# Substitutions in an antibody Fv against a DUF3606 protein

The target was a DUF3606 domain-containing protein from Brevundimonas.

Target sequence: MNQALWVHTADRIMKRDWCIGTADAGVSPEQLERAWRDGETPEAFVTWFAQKYDLIRFDPNPYRPSKA

Starting antibody Fv, numbered sequentially along each chain: VH: QVQLVESGGGVVRPGRSLRLSCAASGFSSNHLTINWVRQAPGKGLEWVAYIASEGSVTYYRDSVKGRFTISRDDSKNTLYLQMNSLRTEDTAVYYCARRPRVLRGRIKNERGKGVWGLGTTVTVSS VL: DIVMTQSPLSLSVTPGEPASISCRSSQSLLNSAGINDLDWYLQKPGHSPQLLIYLASRRASGVPDRFSGSGSGTEYTLKISRVEAEDVGVYYCMQSFLPRLTFGQGTKLEIK

The two are predicted to dock like this:
Amino acid sequence: MNQALWVHTADRIMKRDWCIGTADAGVSPEQLERAWRDGETPEAFVTWFAQKYDLIRFDPNPYRPSKA
Amino acid sequence: QVQLVESGGGVVRPGRSLRLSCAASGFSSNHLTINWVRQAPGKGLEWVAYIASEGSVTYYRDSVKGRFTISRDDSKNTLYLQMNSLRTEDTAVYYCARRPRVLRGRIKNERGKGVWGLGTTVTVSS
Amino acid sequence: DIVMTQSPLSLSVTPGEPASISCRSSQSLLNSAGINDLDWYLQKPGHSPQLLIYLASRRASGVPDRFSGSGSGTEYTLKISRVEAEDVGVYYCMQSFLPRLTFGQGTKLEIK
Repeated sequence: MNQALWVHTADRIMKRDWCIGTADAGVSPEQLERAWRDGETPEAFVTWFAQKYDLIRFDPNPYRPSKA
Repeated sequence: QVQLVESGGGVVRPGRSLRLSCAASGFSSNHLTINWVRQAPGKGLEWVAYIASEGSVTYYRDSVKGRFTISRDDSKNTLYLQMNSLRTEDTAVYYCARRPRVLRGRIKNERGKGVWGLGTTVTVSS
Repeated sequence: DIVMTQSPLSLSVTPGEPASISCRSSQSLLNSAGINDLDWYLQKPGHSPQLLIYLASRRASGVPDRFSGSGSGTEYTLKISRVEAEDVGVYYCMQSFLPRLTFGQGTKLEIK
């Protein structure tokens, strides 16, 4: 996955799951470039960043059954 | 009160395996983000591995990648570090630790301060 | 990985006198929101590490106000305004700018 597509995908995942873009959340271009260069998936990086700052995950279906 | 307790350390020969446990109390384990950090005798702190509170997101330091596996068992409120193909360089005290949770630039409560276990000792020697 | 370099590696201080420890990173730890992803830990003899300062300058709960952190980008400083006997131990800076955390080498503080 090329870098531009990777960065765009990370931004879309963060907006989808945490309702905030990577730039507005404080992710720097250097963090994104390093994650891409290290072969991380956009989801893995965004999940790590969001949990570091305890962002509230968006739940589009709050009525789904809880997992055992 | 939030606690992390490590166990499973011991003395083994190179090439063998150990599984470390990190038992959590005062937290629901399905919200645990955990790092394993080690300290060789007389040396500094060295990060080893990370596991996210949900999903399968993990990170490893390069020197242990492919040999160590971090996992969780939420039914037991416990996280694990499976250490395979152990080397003498892996000799250390192993800590499990939760980093501080920071909301709006501040740690808001006692549960958000982070916590380190007391450590468990792994010795790899011929 | 981000290399963290502490100076000095050892420090001997007369009680009541100030102490200062510096930490340099191989790349900026300042994110786009203006946050410096640098923490300071103290490991007292025989104990696990404990958080002193987070995000470069904020004291953790229960940490005396004689401890202060400053710095930005690649240069950070921990200061103790008046060293006490309970402050002995090894001080580590740590970056969390990237998922693969890295620590400085540690600074051993002793009482003269």

Every structure and binding outcome here came from a predictive model, and none was measured.

## Step 1: light-chain p.Phe97Trp

We begin in CDR-L3, where light-chain p.Phe97Trp was predicted to boost binding over the starting design. The phenylalanine had rested against the target's helical residues Glu30 and Gln31, with its backbone hydrogen-bonded to Gln31. Tryptophan kept all of that. Elsewhere, heavy-chain Tyr59 gained packing with target Ala44, and light-chain Ser32 with target Ser28.

So the immediate partners stayed the same, and we can only infer that the broader indole ring covered them better. This variant became the reference, meaning the best design so far, on which the next substitution was made and against which it was judged.

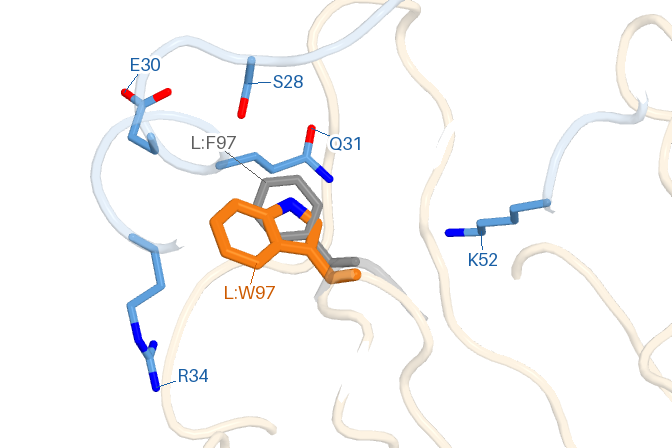
Light-chain p.Phe97Trp, with the old side chain in gray, the new one in orange, and target Ser28, Glu30, Gln31, Arg34 and Lys52 in blue. Dashes in these pictures mark polar contacts in a single prediction; the text counts only contacts that most of the models share.

## Step 2: light-chain p.Ala33Leu

Over in CDR-L1, light-chain p.Ala33Leu left predicted binding about where it was. Alanine had only grazed Gly26, in a target loop, and leucine made fuller contact. Next door, light-chain Ser32 traded its packing against Gly26 for a hydrogen bond to that residue's backbone, while light-chain Asn31 lost a hydrogen bond to target Tyr53. The gains and losses may have cancelled. The reference kept alanine.

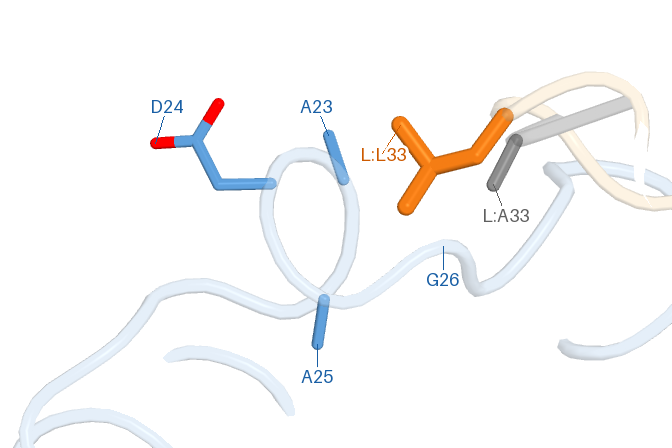
Light-chain p.Ala33Leu beside target Ala23, Asp24, Ala25 and Gly26.

## Step 3: light-chain p.Ser96Gln

Light-chain p.Ser96Gln, in CDR-L3, was predicted to make little difference to binding. Serine had held target Lys52 by hydrogen bonds from both its backbone and its hydroxyl. Glutamine preserved the backbone bond, but its side chain simply lay against the lysine. Apparently the hydroxyl was replaceable, at least by another neutral, polar side chain. Serine stayed in the reference.

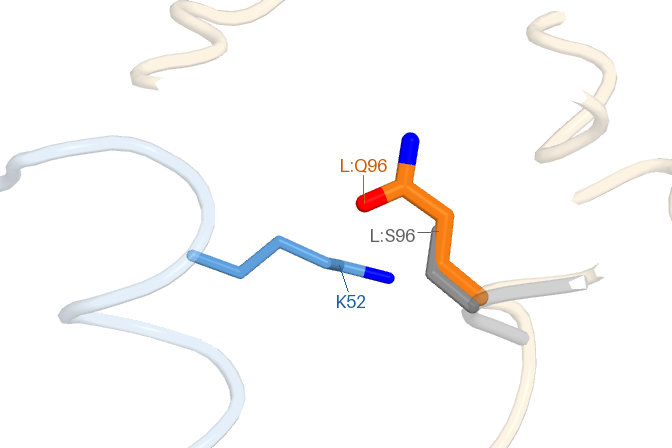
Light-chain p.Ser96Gln with target Lys52.

## Step 4: light-chain p.Ser32Gly

Next came light-chain p.Ser32Gly, which was predicted to boost binding greatly. This CDR-L1 serine had touched target Gly26 and Ser28 and shared a backbone-to-backbone hydrogen bond with Gly26. Glycine retained only the hydrogen bond. Farther away, light-chain Pro99 picked up contact with target Phe45.

How could removing a side chain help so much? The contacts alone did not say. Glycine can adopt backbone angles that strain other residues, so it may have let the two loops meet more comfortably. The substitution joined light-chain Trp97 in the new reference.

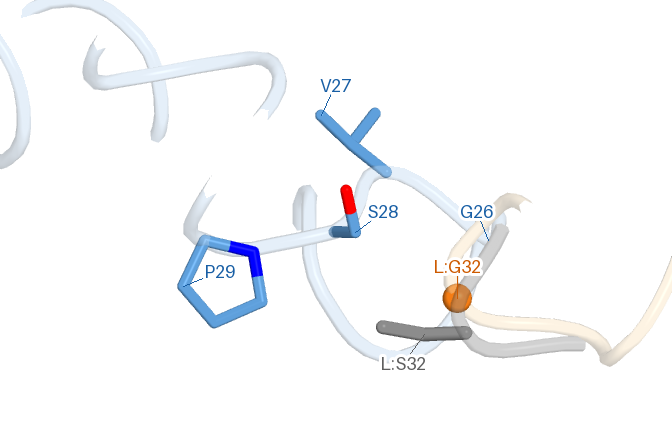
Light-chain p.Ser32Gly alongside target Gly26, Val27, Ser28 and Pro29.

## Step 5: light-chain p.Trp97Tyr

Back in CDR-L3, light-chain p.Trp97Tyr was predicted to diminish binding sharply. In the reference, tryptophan by now stretched across target Glu30, Gln31 and Arg34. Tyrosine kept the packing and backbone hydrogen bond at Gln31 and added a hydrogen bond to target Ser28, but it let go of Glu30 and Arg34. Heavy-chain His31 also lost contact with target Lys67.

Remember that even charged side chains have carbon stems on which a ring can lie. The likely lesson was that broad coverage of this helix was worth more than a new polar bond. Tryptophan remained.

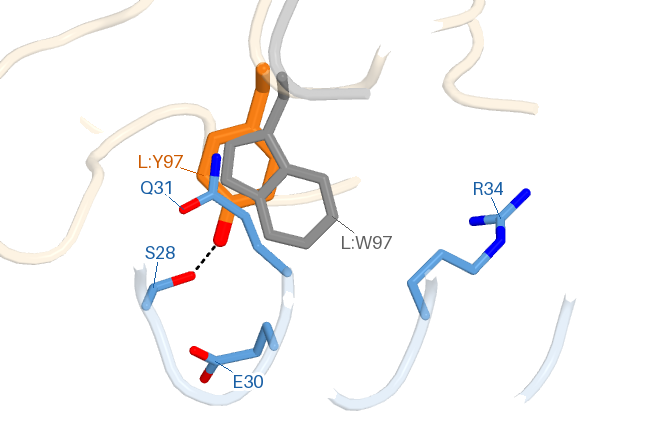
Light-chain p.Trp97Tyr near target Ser28, Glu30, Gln31 and Arg34.

## Step 6: light-chain p.Pro99Arg

With light-chain p.Pro99Arg, predicted binding was greatly diminished. Proline had nestled against the target's aromatic Phe45 and Trp48. Arginine still touched Trp48, formed a salt bridge with target Glu40, and met target Ala44 through packing and a hydrogen bond to its backbone.

But look at the cost. The Phe45 contact disappeared, heavy-chain Tyr50 came off Trp48, heavy-chain Ser53 lost its backbone hydrogen bond to target Gln51, and light-chain Arg100 ended up near the similarly charged target Arg34. Heavy-chain His31 exchanged its contact with target Lys67 for a backbone bond to Gln51, and heavy-chain Glu54 reached target Thr47. A long, charged residue seemed to have unsettled a patch that suited compact, rigid proline, and the reference was left alone.

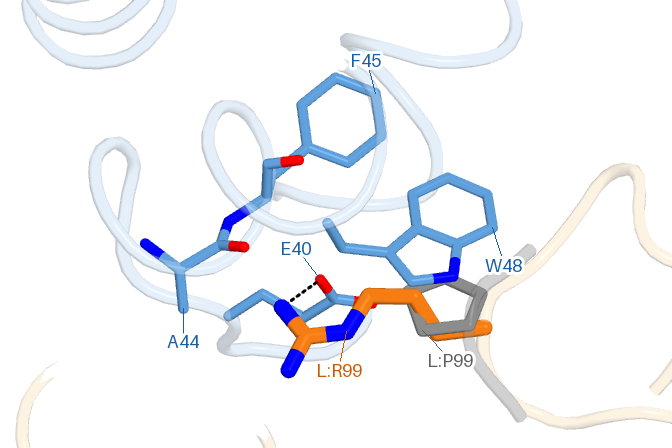
Light-chain p.Pro99Arg among target Glu40, Ala44, Phe45 and Trp48.

## Step 7: light-chain p.Trp97Leu

Light-chain p.Trp97Leu was predicted to diminish binding severely. Tryptophan had covered target Glu30, Gln31 and Arg34, whereas the leucine variant could not be placed reliably on the target, so we had no new contacts to inspect. Taken with phenylalanine and tyrosine, this suggested that hydrophobicity alone was insufficient and that the large, flat indole mattered. The reference held on to Trp97.

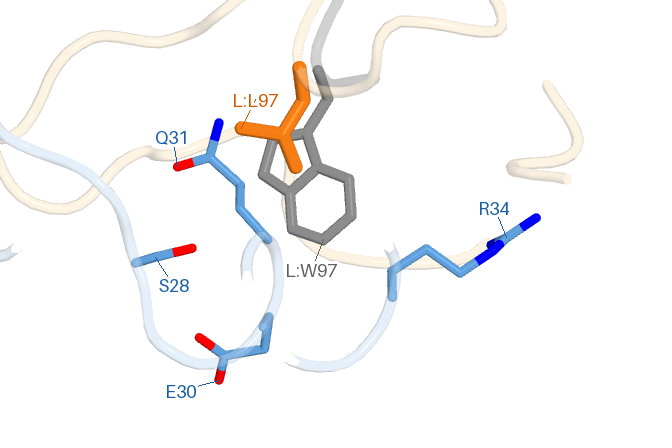
Light-chain p.Trp97Leu with target Ser28, Glu30, Gln31 and Arg34.

## Step 8: light-chain p.Leu98Met

One residue along, the prediction for light-chain p.Leu98Met was a boost in binding. Leucine had leaned only on target Arg34. Methionine kept that contact and extended to target Ala35 and Phe45, while light-chain Pro99 gained contact with target Glu40. Two interactions fell away: heavy-chain His31 with target Lys67, and a hydrogen bond from light-chain Gln27 to Arg34.

Methionine is unbranched and flexible, which plausibly let it reach nonpolar surface that leucine had missed. It was carried forward with light-chain Gly32 and Trp97 as the reference.

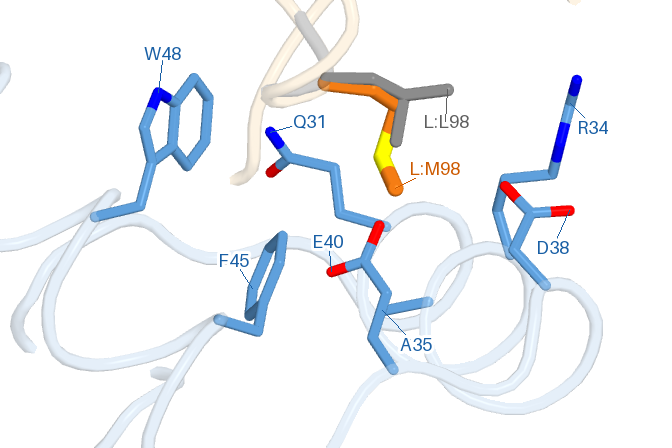
Light-chain p.Leu98Met with target residues including Arg34, Ala35, Glu40 and Phe45.

## Step 9: light-chain p.Gly32Tyr

Light-chain p.Gly32Tyr was predicted to diminish binding. Glycine had offered just its backbone hydrogen bond to target Gly26. Tyrosine preserved that bond and spread over target Ala23, Gly26, Val27, Ser28 and Pro29.

Notice that both serine and tyrosine touched more of the target than glycine did, and both fared worse. That fitted the idea that backbone freedom counted for more here than side-chain contact. Glycine stayed.

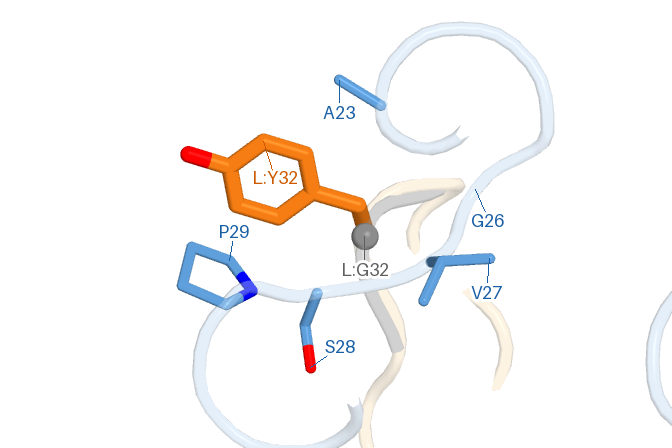
Light-chain p.Gly32Tyr against target Ala23, Gly26, Val27, Ser28 and Pro29.

## Step 10: heavy-chain p.Gly105Phe

In CDR-H3, heavy-chain p.Gly105Phe had no clear effect on predicted binding. Glycine had made no consistent contact with the target, and phenylalanine reached target Tyr53. Pairing aromatic rings is often favorable, but any gain here may have been offset by the cost of fitting a bulky residue into the loop. The substitution was not kept.

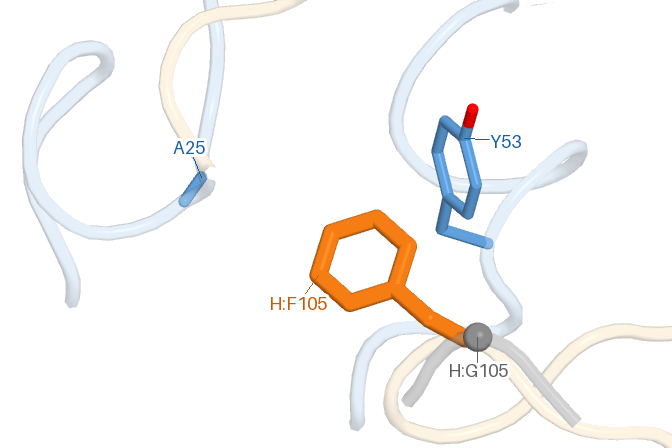
Heavy-chain p.Gly105Phe near target Ala25 and Tyr53.

## Step 11: light-chain p.Ser96Arg

Binding was predicted to diminish steeply with light-chain p.Ser96Arg. Like glutamine earlier, arginine kept the backbone hydrogen bond to target Lys52 and replaced serine's side-chain bond with packing. The other changes looked helpful: light-chain Gln27 hydrogen-bonded to target Arg34, light-chain Arg100 formed a salt bridge with target Asp38, and heavy-chain Arg99 no longer sat close to the positive Lys52.

Why, then, was glutamine tolerated when arginine was not? Their contacts with the lysine were alike, so the natural inference is that arginine's positive charge, perhaps with its extra length, was unwelcome there. The reference retained serine.

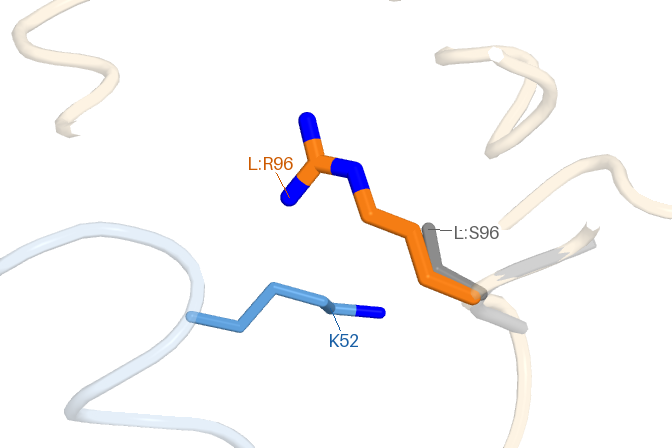
Light-chain p.Ser96Arg beside target Lys52.

## Step 12: light-chain p.Ala33Leu

Light-chain p.Ala33Leu came up again, now alongside Gly32 and Met98, and predicted binding was once more essentially unchanged. Leucine turned alanine's faint brush with target Gly26 into real packing, this time with no changes elsewhere. That made cancellation a less persuasive account of step 2; more probably, this extra contact was just worth little. Alanine remained in place.

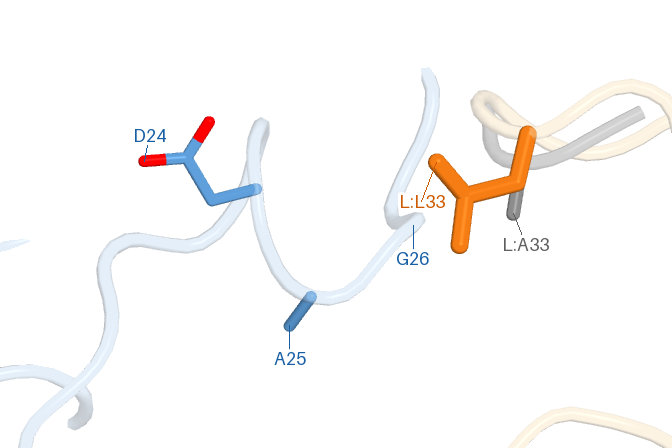
Light-chain p.Ala33Leu with target Asp24, Ala25 and Gly26.

## Step 13: light-chain p.Asp37Tyr

The CDR-L1 substitution light-chain p.Asp37Tyr was predicted to diminish binding by a wide margin. Aspartate had done two jobs, forming a salt bridge with target Lys52 and a hydrogen bond with target Tyr53. The tyrosine variant yielded no trustworthy arrangement of the complex, so its contacts were unknown. Presumably, removing the lysine's negative partner, adding a bulky ring, or both disrupted this polar site. Aspartate was retained.

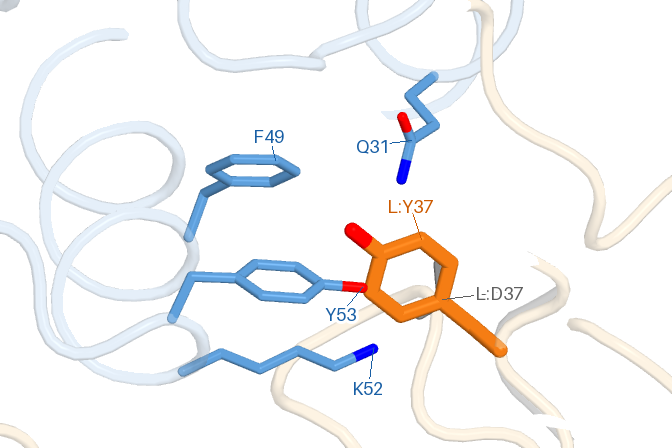
Light-chain p.Asp37Tyr, with the variant laid onto the earlier design's pose, near target Gln31, Phe49, Lys52 and Tyr53.

## Step 14: light-chain p.Asn31Asp

Predicted binding held roughly steady with light-chain p.Asn31Asp. The two side chains are similar in shape, and each hydrogen-bonded to target Tyr53. Heavy-chain Arg99 was no longer close to the like charge of target Lys52, but light-chain Ser96 lost its side-chain bond to that lysine. The position seemed to accept either an amide or a carboxylate, and the reference continued with asparagine.

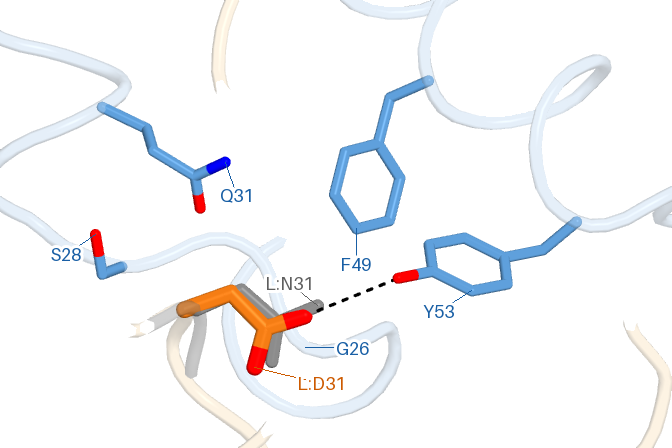
Light-chain p.Asn31Asp among target Gly26, Ser28, Gln31, Phe49 and Tyr53.

## Step 15: heavy-chain p.Leu32Ile

Heavy-chain p.Leu32Ile, in CDR-H1, was predicted neither to boost nor to diminish binding appreciably. Neither residue made lasting contact with the target, so this conservative exchange probably gave the interface little to respond to. Leucine stayed.

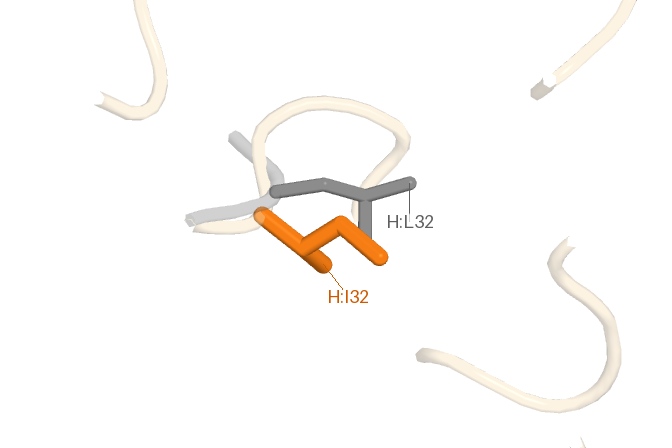
Heavy-chain p.Leu32Ile, with no target residue close enough to be drawn.

## The design with light-chain p.Ser32Gly, p.Phe97Trp and p.Leu98Met

The best design overall was the reference established in step 8. Its three light-chain substitutions together were predicted to boost binding greatly over the start, and its interface was modelled with confidence.

Final sequence: VH: QVQLVESGGGVVRPGRSLRLSCAASGFSSNHLTINWVRQAPGKGLEWVAYIASEGSVTYYRDSVKGRFTISRDDSKNTLYLQMNSLRTEDTAVYYCARRPRVLRGRIKNERGKGVWGLGTTVTVSS VL: DIVMTQSPLSLSVTPGEPASISCRSSQSLLNGAGINDLDWYLQKPGHSPQLLIYLASRRASGVPDRFSGSGSGTEYTLKISRVEAEDVGVYYCMQSWMPRLTFGQGTKLEIK

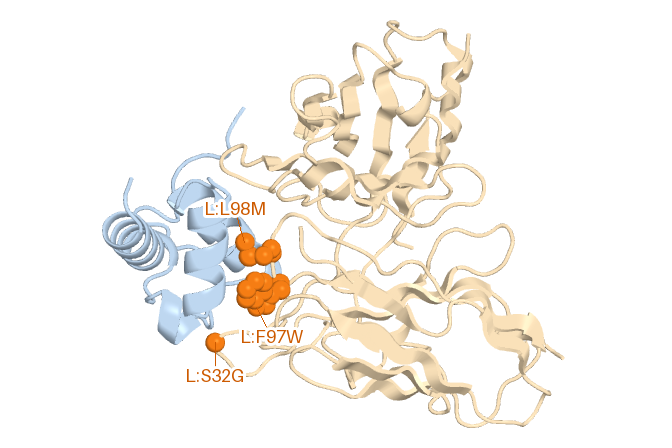
The whole final complex, with the target in pale blue, the binder in pale orange, and the side chains that differ from the start as orange spheres.

## What this target wanted from a binder

So what did the predictions favor? Along the target helix bearing Glu30, Gln31 and Arg34, they favored tryptophan's broad ring at light-chain position 97. Beside it, they preferred flexible methionine at 98, reaching target Ala35 and Phe45, and compact proline at 99, against target Glu40, Phe45 and Trp48. At the target's Gly26 loop, they favored glycine at light-chain position 32, bonding through its backbone alone.

Around target Lys52 and Tyr53, the preference was for an acidic residue at light-chain position 37, a neutral polar one at 96, and a small hydrogen-bonding one at 31. The heavy chain supplied the rest of the modelled interface: Tyr50 and Ser53 bonded to target Gln51, Val57 and Tyr59 covered the region around target Ala44, Arg101 paired with target Asp54, and Val102 touched target Tyr53. Those heavy-chain positions were never varied, so their preferences remained untested.

The predictions argued against a smaller residue at light-chain position 97, arginine at 96 or 99, serine or tyrosine at 32, and tyrosine in place of the aspartate at 37. Extra bulk at light-chain 33 or heavy-chain 105 bought contact without a clear predicted benefit. Added contact appeared to pay when it fitted the target's helical surface and left the surrounding interface largely intact.